The target is 2-amino-4-hydroxy-6-hydroxymethyldihydropteridine diphosphokinase from an unclassified member of the Fulvivirgaceae, an enzyme of folate biosynthesis. The sequence shown may be one domain of it.

Target sequence: MNLYFWGYEKMDGIYLLLGTNQGDKPANIKHCLMLIERYLGPITKKSSLYRTDAWGGITKDYFLNMVVCVNTEVTPHLILDQIKKIEGDIGRVRFEKWGDRIIDVDLLYYYDEVIITEDLQVPHPEIQNRLFTLVPLVEIASEQIHPLLQKTNRMLLETCPDELQVELA

The site is a mostly greasy surface with charge at its edges. A strand supplies Val114, Ile115, Ile116 and Thr117, and a neighboring strand adds Gln121 and Val122. Loops contribute Pro123, Pro125, His146, Pro147, Leu148 and Leu149, together with the charged residues Glu118, Glu126 and Arg130. Gln128 sits in a short helix.

The binder is a minibinder of 78 residues, and this is the first parent sequence.

Starting binder sequence: MELSRLRSAARGQTAVVVPANDKGDGNLIVRFYDADGELLQNLPRYVEPGTLERQAELLRRYLSRAFNVEWRVIGVRQ

A model of the two together, with the target as the first chain:
Amino acid sequence: MNLYFWGYEKMDGIYLLLGTNQGDKPANIKHCLMLIERYLGPITKKSSLYRTDAWGGITKDYFLNMVVCVNTEVTPHLILDQIKKIEGDIGRVRFEKWGDRIIDVDLLYYYDEVIITEDLQVPHPEIQNRLFTLVPLVEIASEQIHPLLQKTNRMLLETCPDELQVELA
Amino acid sequence: MELSRLRSAARGQTAVVVPANDKGDGNLIVRFYDADGELLQNLPRYVEPGTLERQAELLRRYLSRAFNVEWRVIGVRQ
């Protein structure tokens, strides 16, 4: 006896922003992708890797950013716990001075949910303000609607006030 | 509401939060007003359950960060 059949597949809805400005930056991103798949689930989309020069190129330091979509049943607060674990694992492996973070991972969207708690803010409050977030995000999720702002990521990119330029790495 | 009007309301820096129901479940209606006191937008939102004052504070911090300007959020029981 079939009790019922769920007639649609889950849509893409869980997006993470990866960033690194220290060490072997491409290797840090590659390591982060492996840990995301291990701890959270399959990566179903990933953007190109993007470069942002800190302070308009005044220093030789630069950021690399990538956005990924993850297929996972892990709940939003548990995703936050796994993110902290991933960030710690990558920092521990480097043998560099402790206290400096080598990788940052941010939860950008969890479907169309708005979750505002002491520890977790989804959608991430800075999505609309940062080109290094919006450029890779629009590459893989142009039509995802921001549930608070009621605009697609494409529309948010068009009106983003950020002047810090972002290039393909 | 258009994003540009919402960003203009953010410069007025005031939102009013009202419980969406009498259940205490964290569902809110957030009302954004311009500097002249005209209602710009009325949005349902979820903020972690708690007192209305706590929910208003969490929302104030979120909006202040999202728009990079200090917000005032007023909780009103109905």

Its second helix does much of the work. Binder Tyr62 lies against target Ile116, Gln121, Pro125 and Leu148, and its side chain hydrogen-bonds to the backbone of Pro123. Arg54 and Arg61 form salt bridges with Glu118, and Arg65 forms one with Glu126. Ala66 and Phe67 meet Pro125 and Leu149, respectively. From the third strand, Val47 covers Ile116. Every structure and every outcome described here is calculated; none has been measured in a laboratory.

The first variant carries the replacement arginine 7 to phenylalanine, in the first helix. It underperforms the parent sequence in silico, so the parent stays. Arg7 hydrogen-bonds through its side chain to the backbone of target Thr159. Phenylalanine cannot make that bond, which may be the cost, but the variant's complex is not predicted reliably enough to read new contacts.

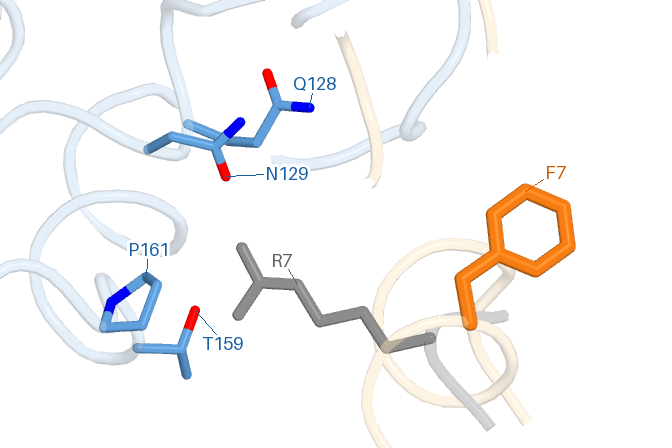
Close-up of arginine 7 to phenylalanine, with the old side chain gray, the new one orange and target residues Gln128, Asn129, Thr159 and Pro161 blue. In every panel, a dashed line is a polar contact in that particular model; the text counts only contacts that most of the models share.

Next comes glutamate 48 to arginine, in the loop after the third strand. Predicted affinity falls, and the parent sequence is kept. Glu48 rests against target Thr117. The replacement reverses the charge, and although Glu118 is close by, no trustworthy arrangement emerges to show whether arginine reaches it. The cause stays open.

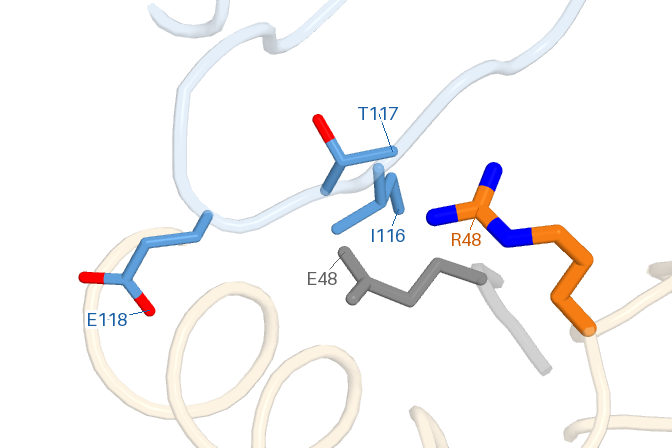
Glutamate 48 to arginine, laid onto the earlier design's pose, near target Ile116, Thr117 and Glu118.

The following variant changes phenylalanine 67 to tyrosine, in the second helix. Computed binding goes down sharply, and the parent is unchanged. Phe67 lies against target Leu149, a purely greasy contact. Tyrosine keeps the ring but adds a polar hydroxyl, which is probably unwelcome there; the model offers no dependable view of the new contacts.

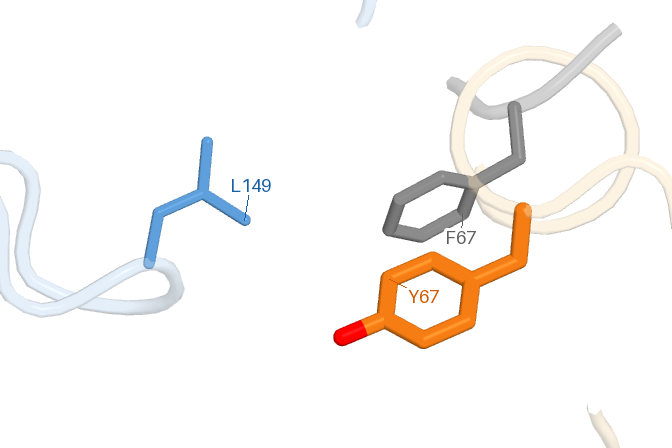
Phenylalanine 67 to tyrosine, laid onto the earlier design's pose, beside target Leu149.

One position earlier in the same helix, alanine 66 is replaced by glycine. The replacement is computed to be strongly unfavorable and is not carried forward. Ala66 touches target Pro125 with its small side chain, while its backbone hydrogen-bonds to Gln128 and Asn129. Glycine has no side chain to offer Pro125 and tends to loosen helices, a likely reason for the drop, though the altered complex is too uncertain to confirm it.

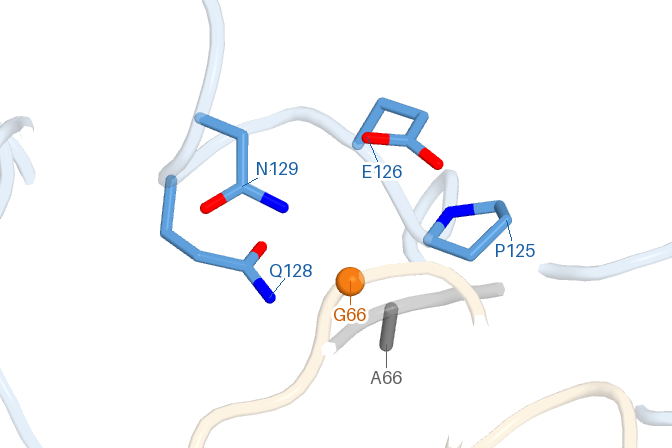
Alanine 66 to glycine, with target Pro125, Glu126, Gln128 and Asn129.

Now tyrosine 62 becomes phenylalanine, a replacement that removes only a hydroxyl. The variant falls far behind the parent sequence in the prediction, and the parent remains. Tyr62 both covers greasy target residues and hydrogen-bonds to the backbone of Pro123. Phenylalanine keeps the ring but cannot make that bond, so its loss plausibly matters, even without a confident model of the new interface.

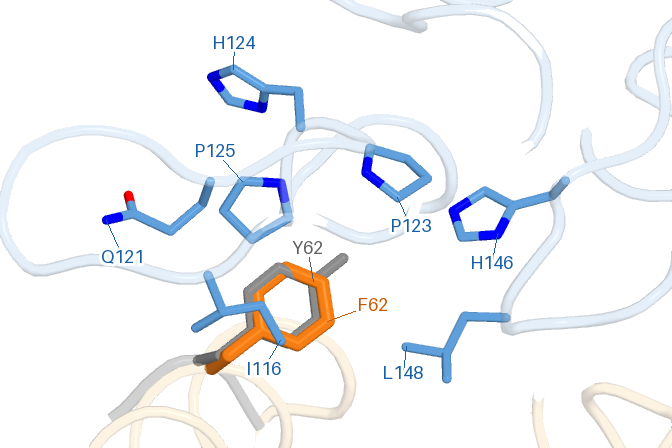
Tyrosine 62 to phenylalanine, with target Ile116, Gln121, Pro123, His124, Pro125, His146 and Leu148.

At position 66 again, the replacement is alanine to valine. This variant outperforms the parent sequence in silico and becomes the new parent. Where alanine meets only Pro125, valine meets Pro125, Leu148 and Leu149, and the backbone bond to Gln128 remains. Nearby, Phe67 now touches Leu148, the backbone of Arg65 bonds to Gln128, and Asn68 bonds to Asn129, while Leu58 gives up Thr117. The larger greasy side chain probably helps by covering more of the target's greasy surface.

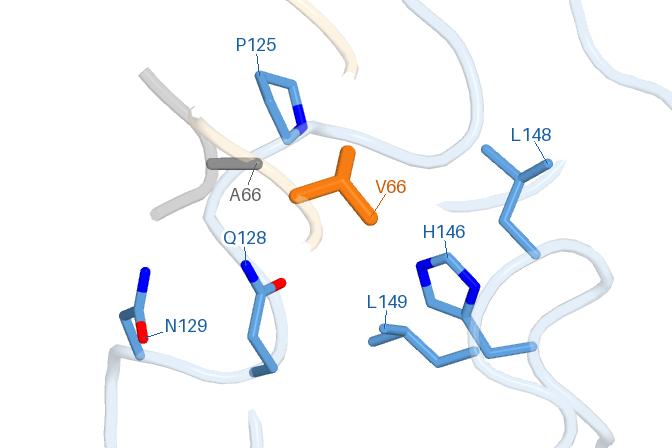
Alanine 66 to valine, with target Pro125, Gln128, Asn129, His146, Leu148 and Leu149.

With valine 66 in place, leucine 43 in the third strand is changed to methionine. Predicted affinity is essentially level, and the parent sequence stays. Both side chains lie against target Val114, and they are similar in size and greasiness, which fits the even result. Leu58 regains its contact with Thr117, without visible benefit.

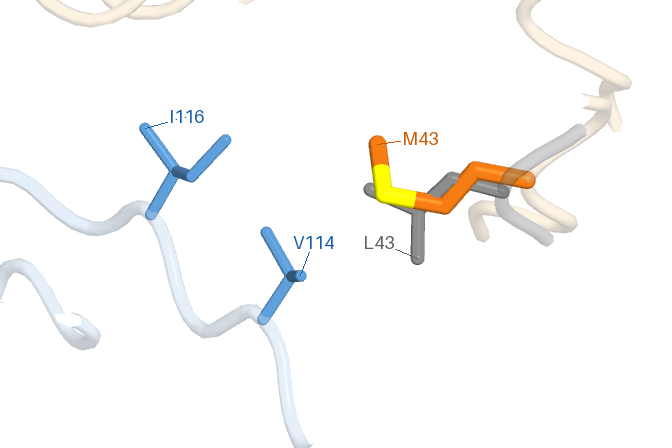
Leucine 43 to methionine, with target Val114 and Ile116.

Another variant in this strand replaces tyrosine 46 with arginine. It comes out level with the parent in the prediction and is not adopted. Neither side chain has a lasting contact with the target in this context, so there is little for the replacement to gain or lose.

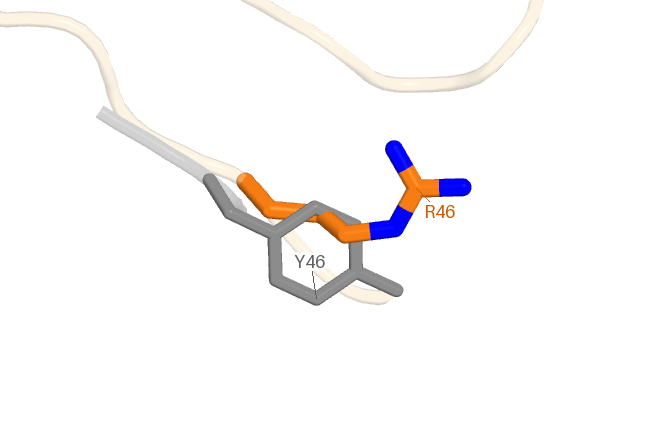
Tyrosine 46 to arginine, with no target residue close enough to be drawn.

Arginine 54, in the second helix, is then replaced by histidine. Computed binding hardly moves, and the parent sequence is retained. Arginine forms a salt bridge with target Glu118; histidine hydrogen-bonds to the same residue. Glu118 therefore keeps a polar partner, which may be why the exchange is tolerated.

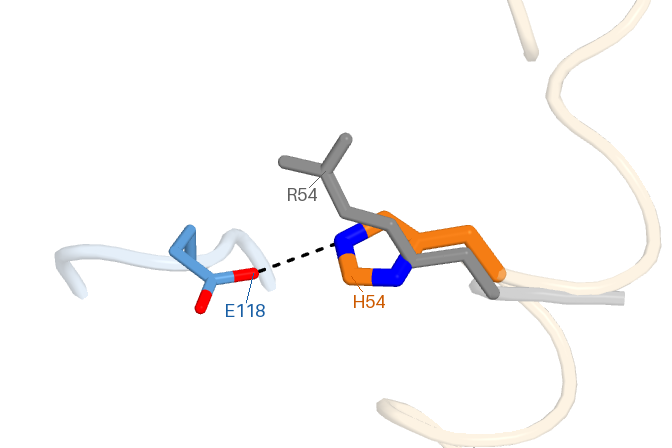
Arginine 54 to histidine, with target Glu118.

In the third strand, arginine 45 becomes histidine. The variant is computed to be neither favorable nor unfavorable, and the parent stands. Arginine's side chain hydrogen-bonds to the backbone of target Ile116, whereas histidine rests against Ile116 itself. One modest contact is traded for another, and the two seem to balance.

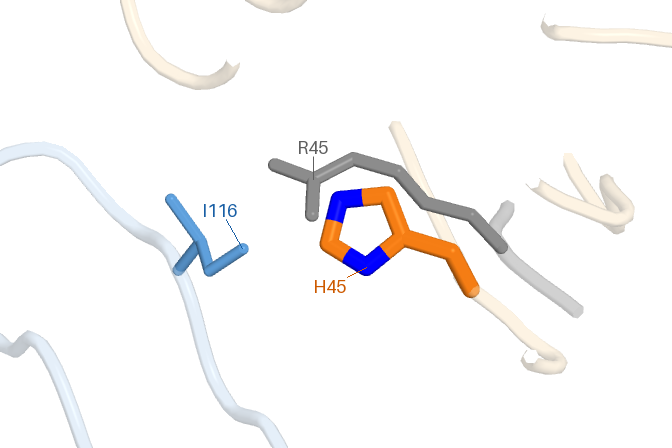
Arginine 45 to histidine, with target Ile116.

Tyrosine 62 is tested again, this time as asparagine. Computed binding drops steeply, and the parent sequence is kept. Asparagine is polar but small and lacks a ring, so it cannot cover Ile116, Pro125 and Leu148 as tyrosine does. That is a reasonable explanation, although the variant's own contacts cannot be read with confidence.

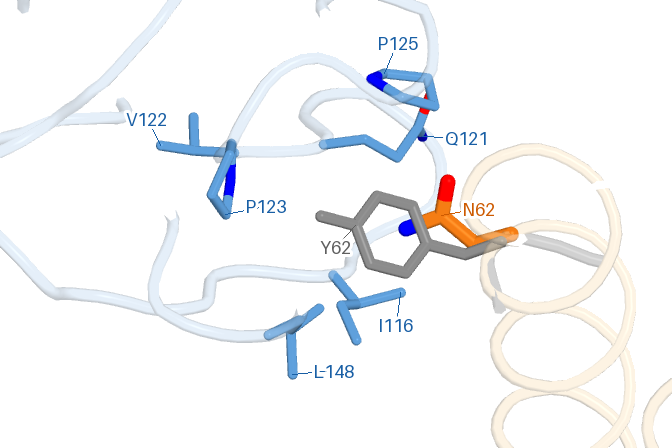
Tyrosine 62 to asparagine, laid onto the earlier design's pose, with target Ile116, Gln121, Val122, Pro123, Pro125 and Leu148.

One helical turn or so earlier, leucine 58 is replaced by tyrosine. The variant underperforms in silico, and the parent is unchanged. Leucine lies against target Glu118; tyrosine does too, and adds a hydrogen bond to it. On contacts alone this looks like a gain, so they do not explain the result.

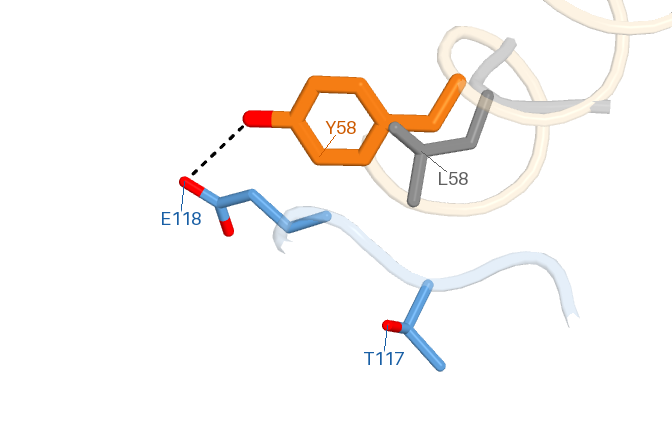
Leucine 58 to tyrosine, with target Thr117 and Glu118.

Position 66 returns with valine to threonine, two side chains of nearly the same size. Predicted affinity falls, and valine is retained. Threonine keeps the backbone bond to Gln128 and the contact with Leu149 but loses Pro125 and Leu148. Exchanging a methyl group for a hydroxyl probably suits this greasy patch poorly.

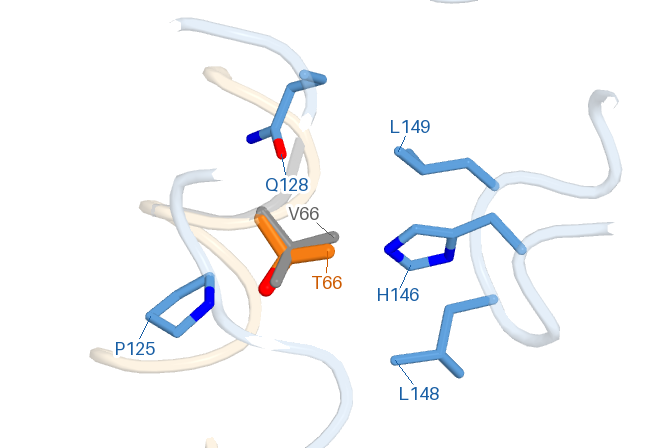
Valine 66 to threonine, with target Pro125, Gln128, His146, Leu148 and Leu149.

Arginine 45 is now replaced by phenylalanine. The variant comes out far ahead of the parent sequence in the prediction and becomes the new parent. Arginine's bond to the backbone of Ile116 gives way to broad contact with Val114, Ile116 and Leu148. Tyr46 also gains a backbone-to-backbone bond with Val114 and a contact with Ile115. Some contacts go: the backbone bond from Arg65 to Gln128, Val66 against Leu148, and Asn68 to Asn129. A large greasy ring matching greasy neighbors is the likeliest reason for the net gain.

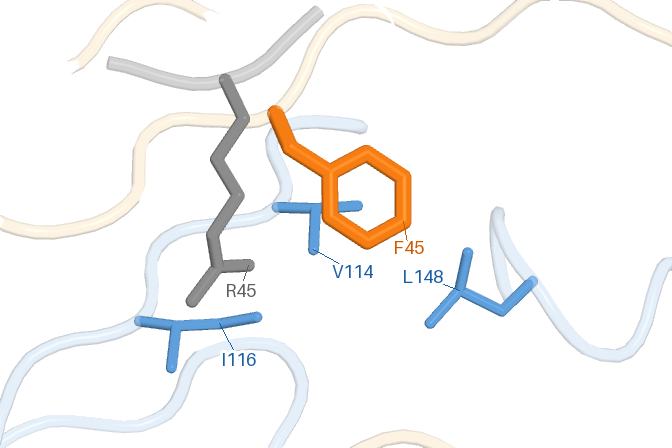
Arginine 45 to phenylalanine, with the old binder laid onto the new pose and target Val114, Ile116 and Leu148 shown.

Against this parent, tyrosine 46 to arginine is tried once more. This time it is computed to be unfavorable, and tyrosine stays. Both residues keep backbone bonds with Val114 and Ile116 and touch Ile115, and arginine adds a salt bridge with Glu113. The listed contacts would suggest a gain, so the reason is unclear.

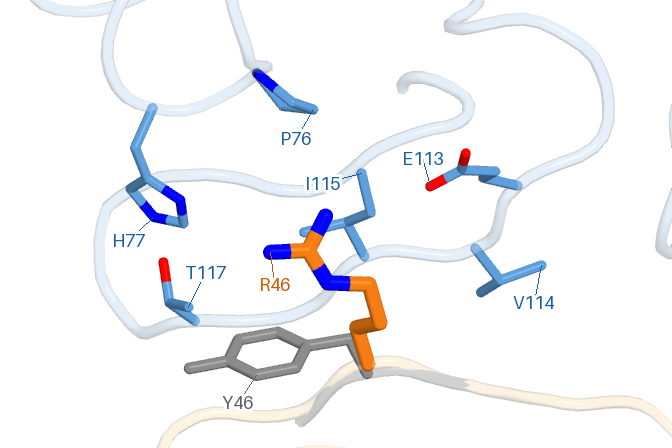
Tyrosine 46 to arginine in the newer parent, with target Pro76, His77, Glu113, Val114, Ile115 and Thr117.

Beside it, valine 47 is replaced by leucine. The variant falls behind in the prediction, and the parent sequence holds. Both side chains lie against Ile116, and the bonds from Arg65 to Gln128 and from Asn68 to Asn129 even reappear. Leucine's extra bulk may fit less well, but the contacts do not show it.

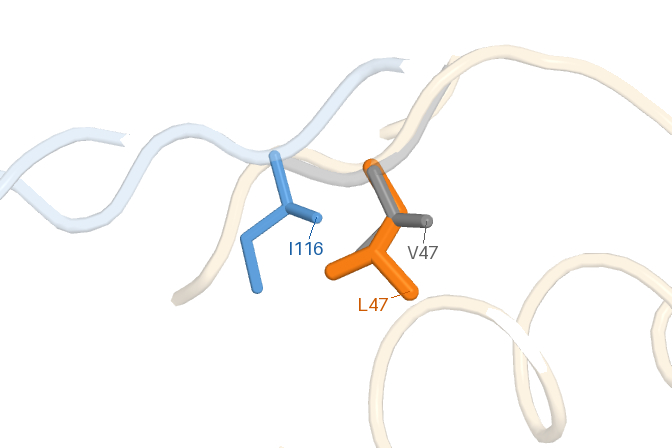
Valine 47 to leucine, with target Ile116.

The last variant changes valine 17 to isoleucine, in the first strand. Computed binding stays about the same, and the parent is kept. Neither side chain has a lasting contact with the target, which agrees with the flat result.

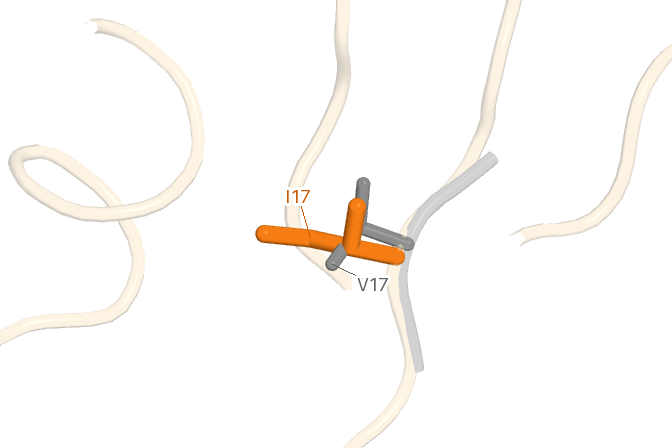
Valine 17 to isoleucine, with no target residue close enough to be drawn.

The best design overall is therefore the starting binder with valine at 66 and phenylalanine at 45, and its predicted affinity is far above that of the start.

Final binder sequence: MELSRLRSAARGQTAVVVPANDKGDGNLIVRFYDADGELLQNLPFYVEPGTLERQAELLRRYLSRVFNVEWRVIGVRQ

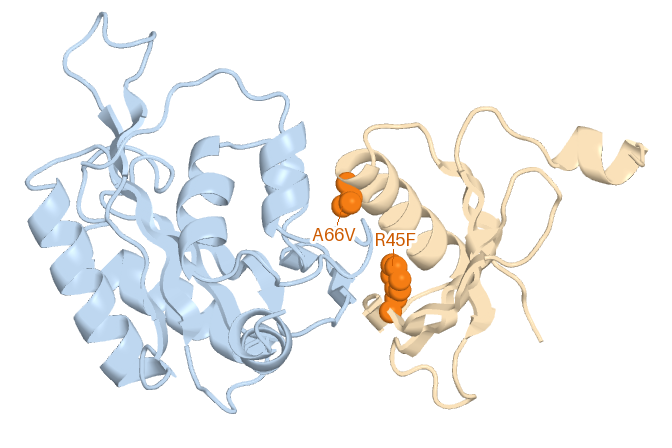
The whole final complex, with the target pale blue, the binder pale orange and the side chains that differ from the start as orange spheres.

The predictions favor a binder that covers this site's greasy surface and keeps a few well-placed polar bonds. Position 45 favors a large aromatic side chain that reaches Val114, Ile116 and Leu148; arginine and histidine, with narrower contacts, are about equal to each other. Position 66 favors a greasy, branched side chain: valine ranks above alanine and threonine, and glycine does badly. Position 62 wants both parts of tyrosine, since neither phenylalanine nor asparagine is an adequate substitute. Position 67 favors phenylalanine without a hydroxyl, and position 47 prefers valine to leucine.

At the charged edge, Glu118 accepts either arginine or histidine from position 54. Extra polar contacts are not a reliable guide, however: tyrosine at 58 and, in the later parent, arginine at 46 each add one and still lose ground. Arginine at 48 and phenylalanine at 7 are also best avoided, though for reasons the models leave uncertain.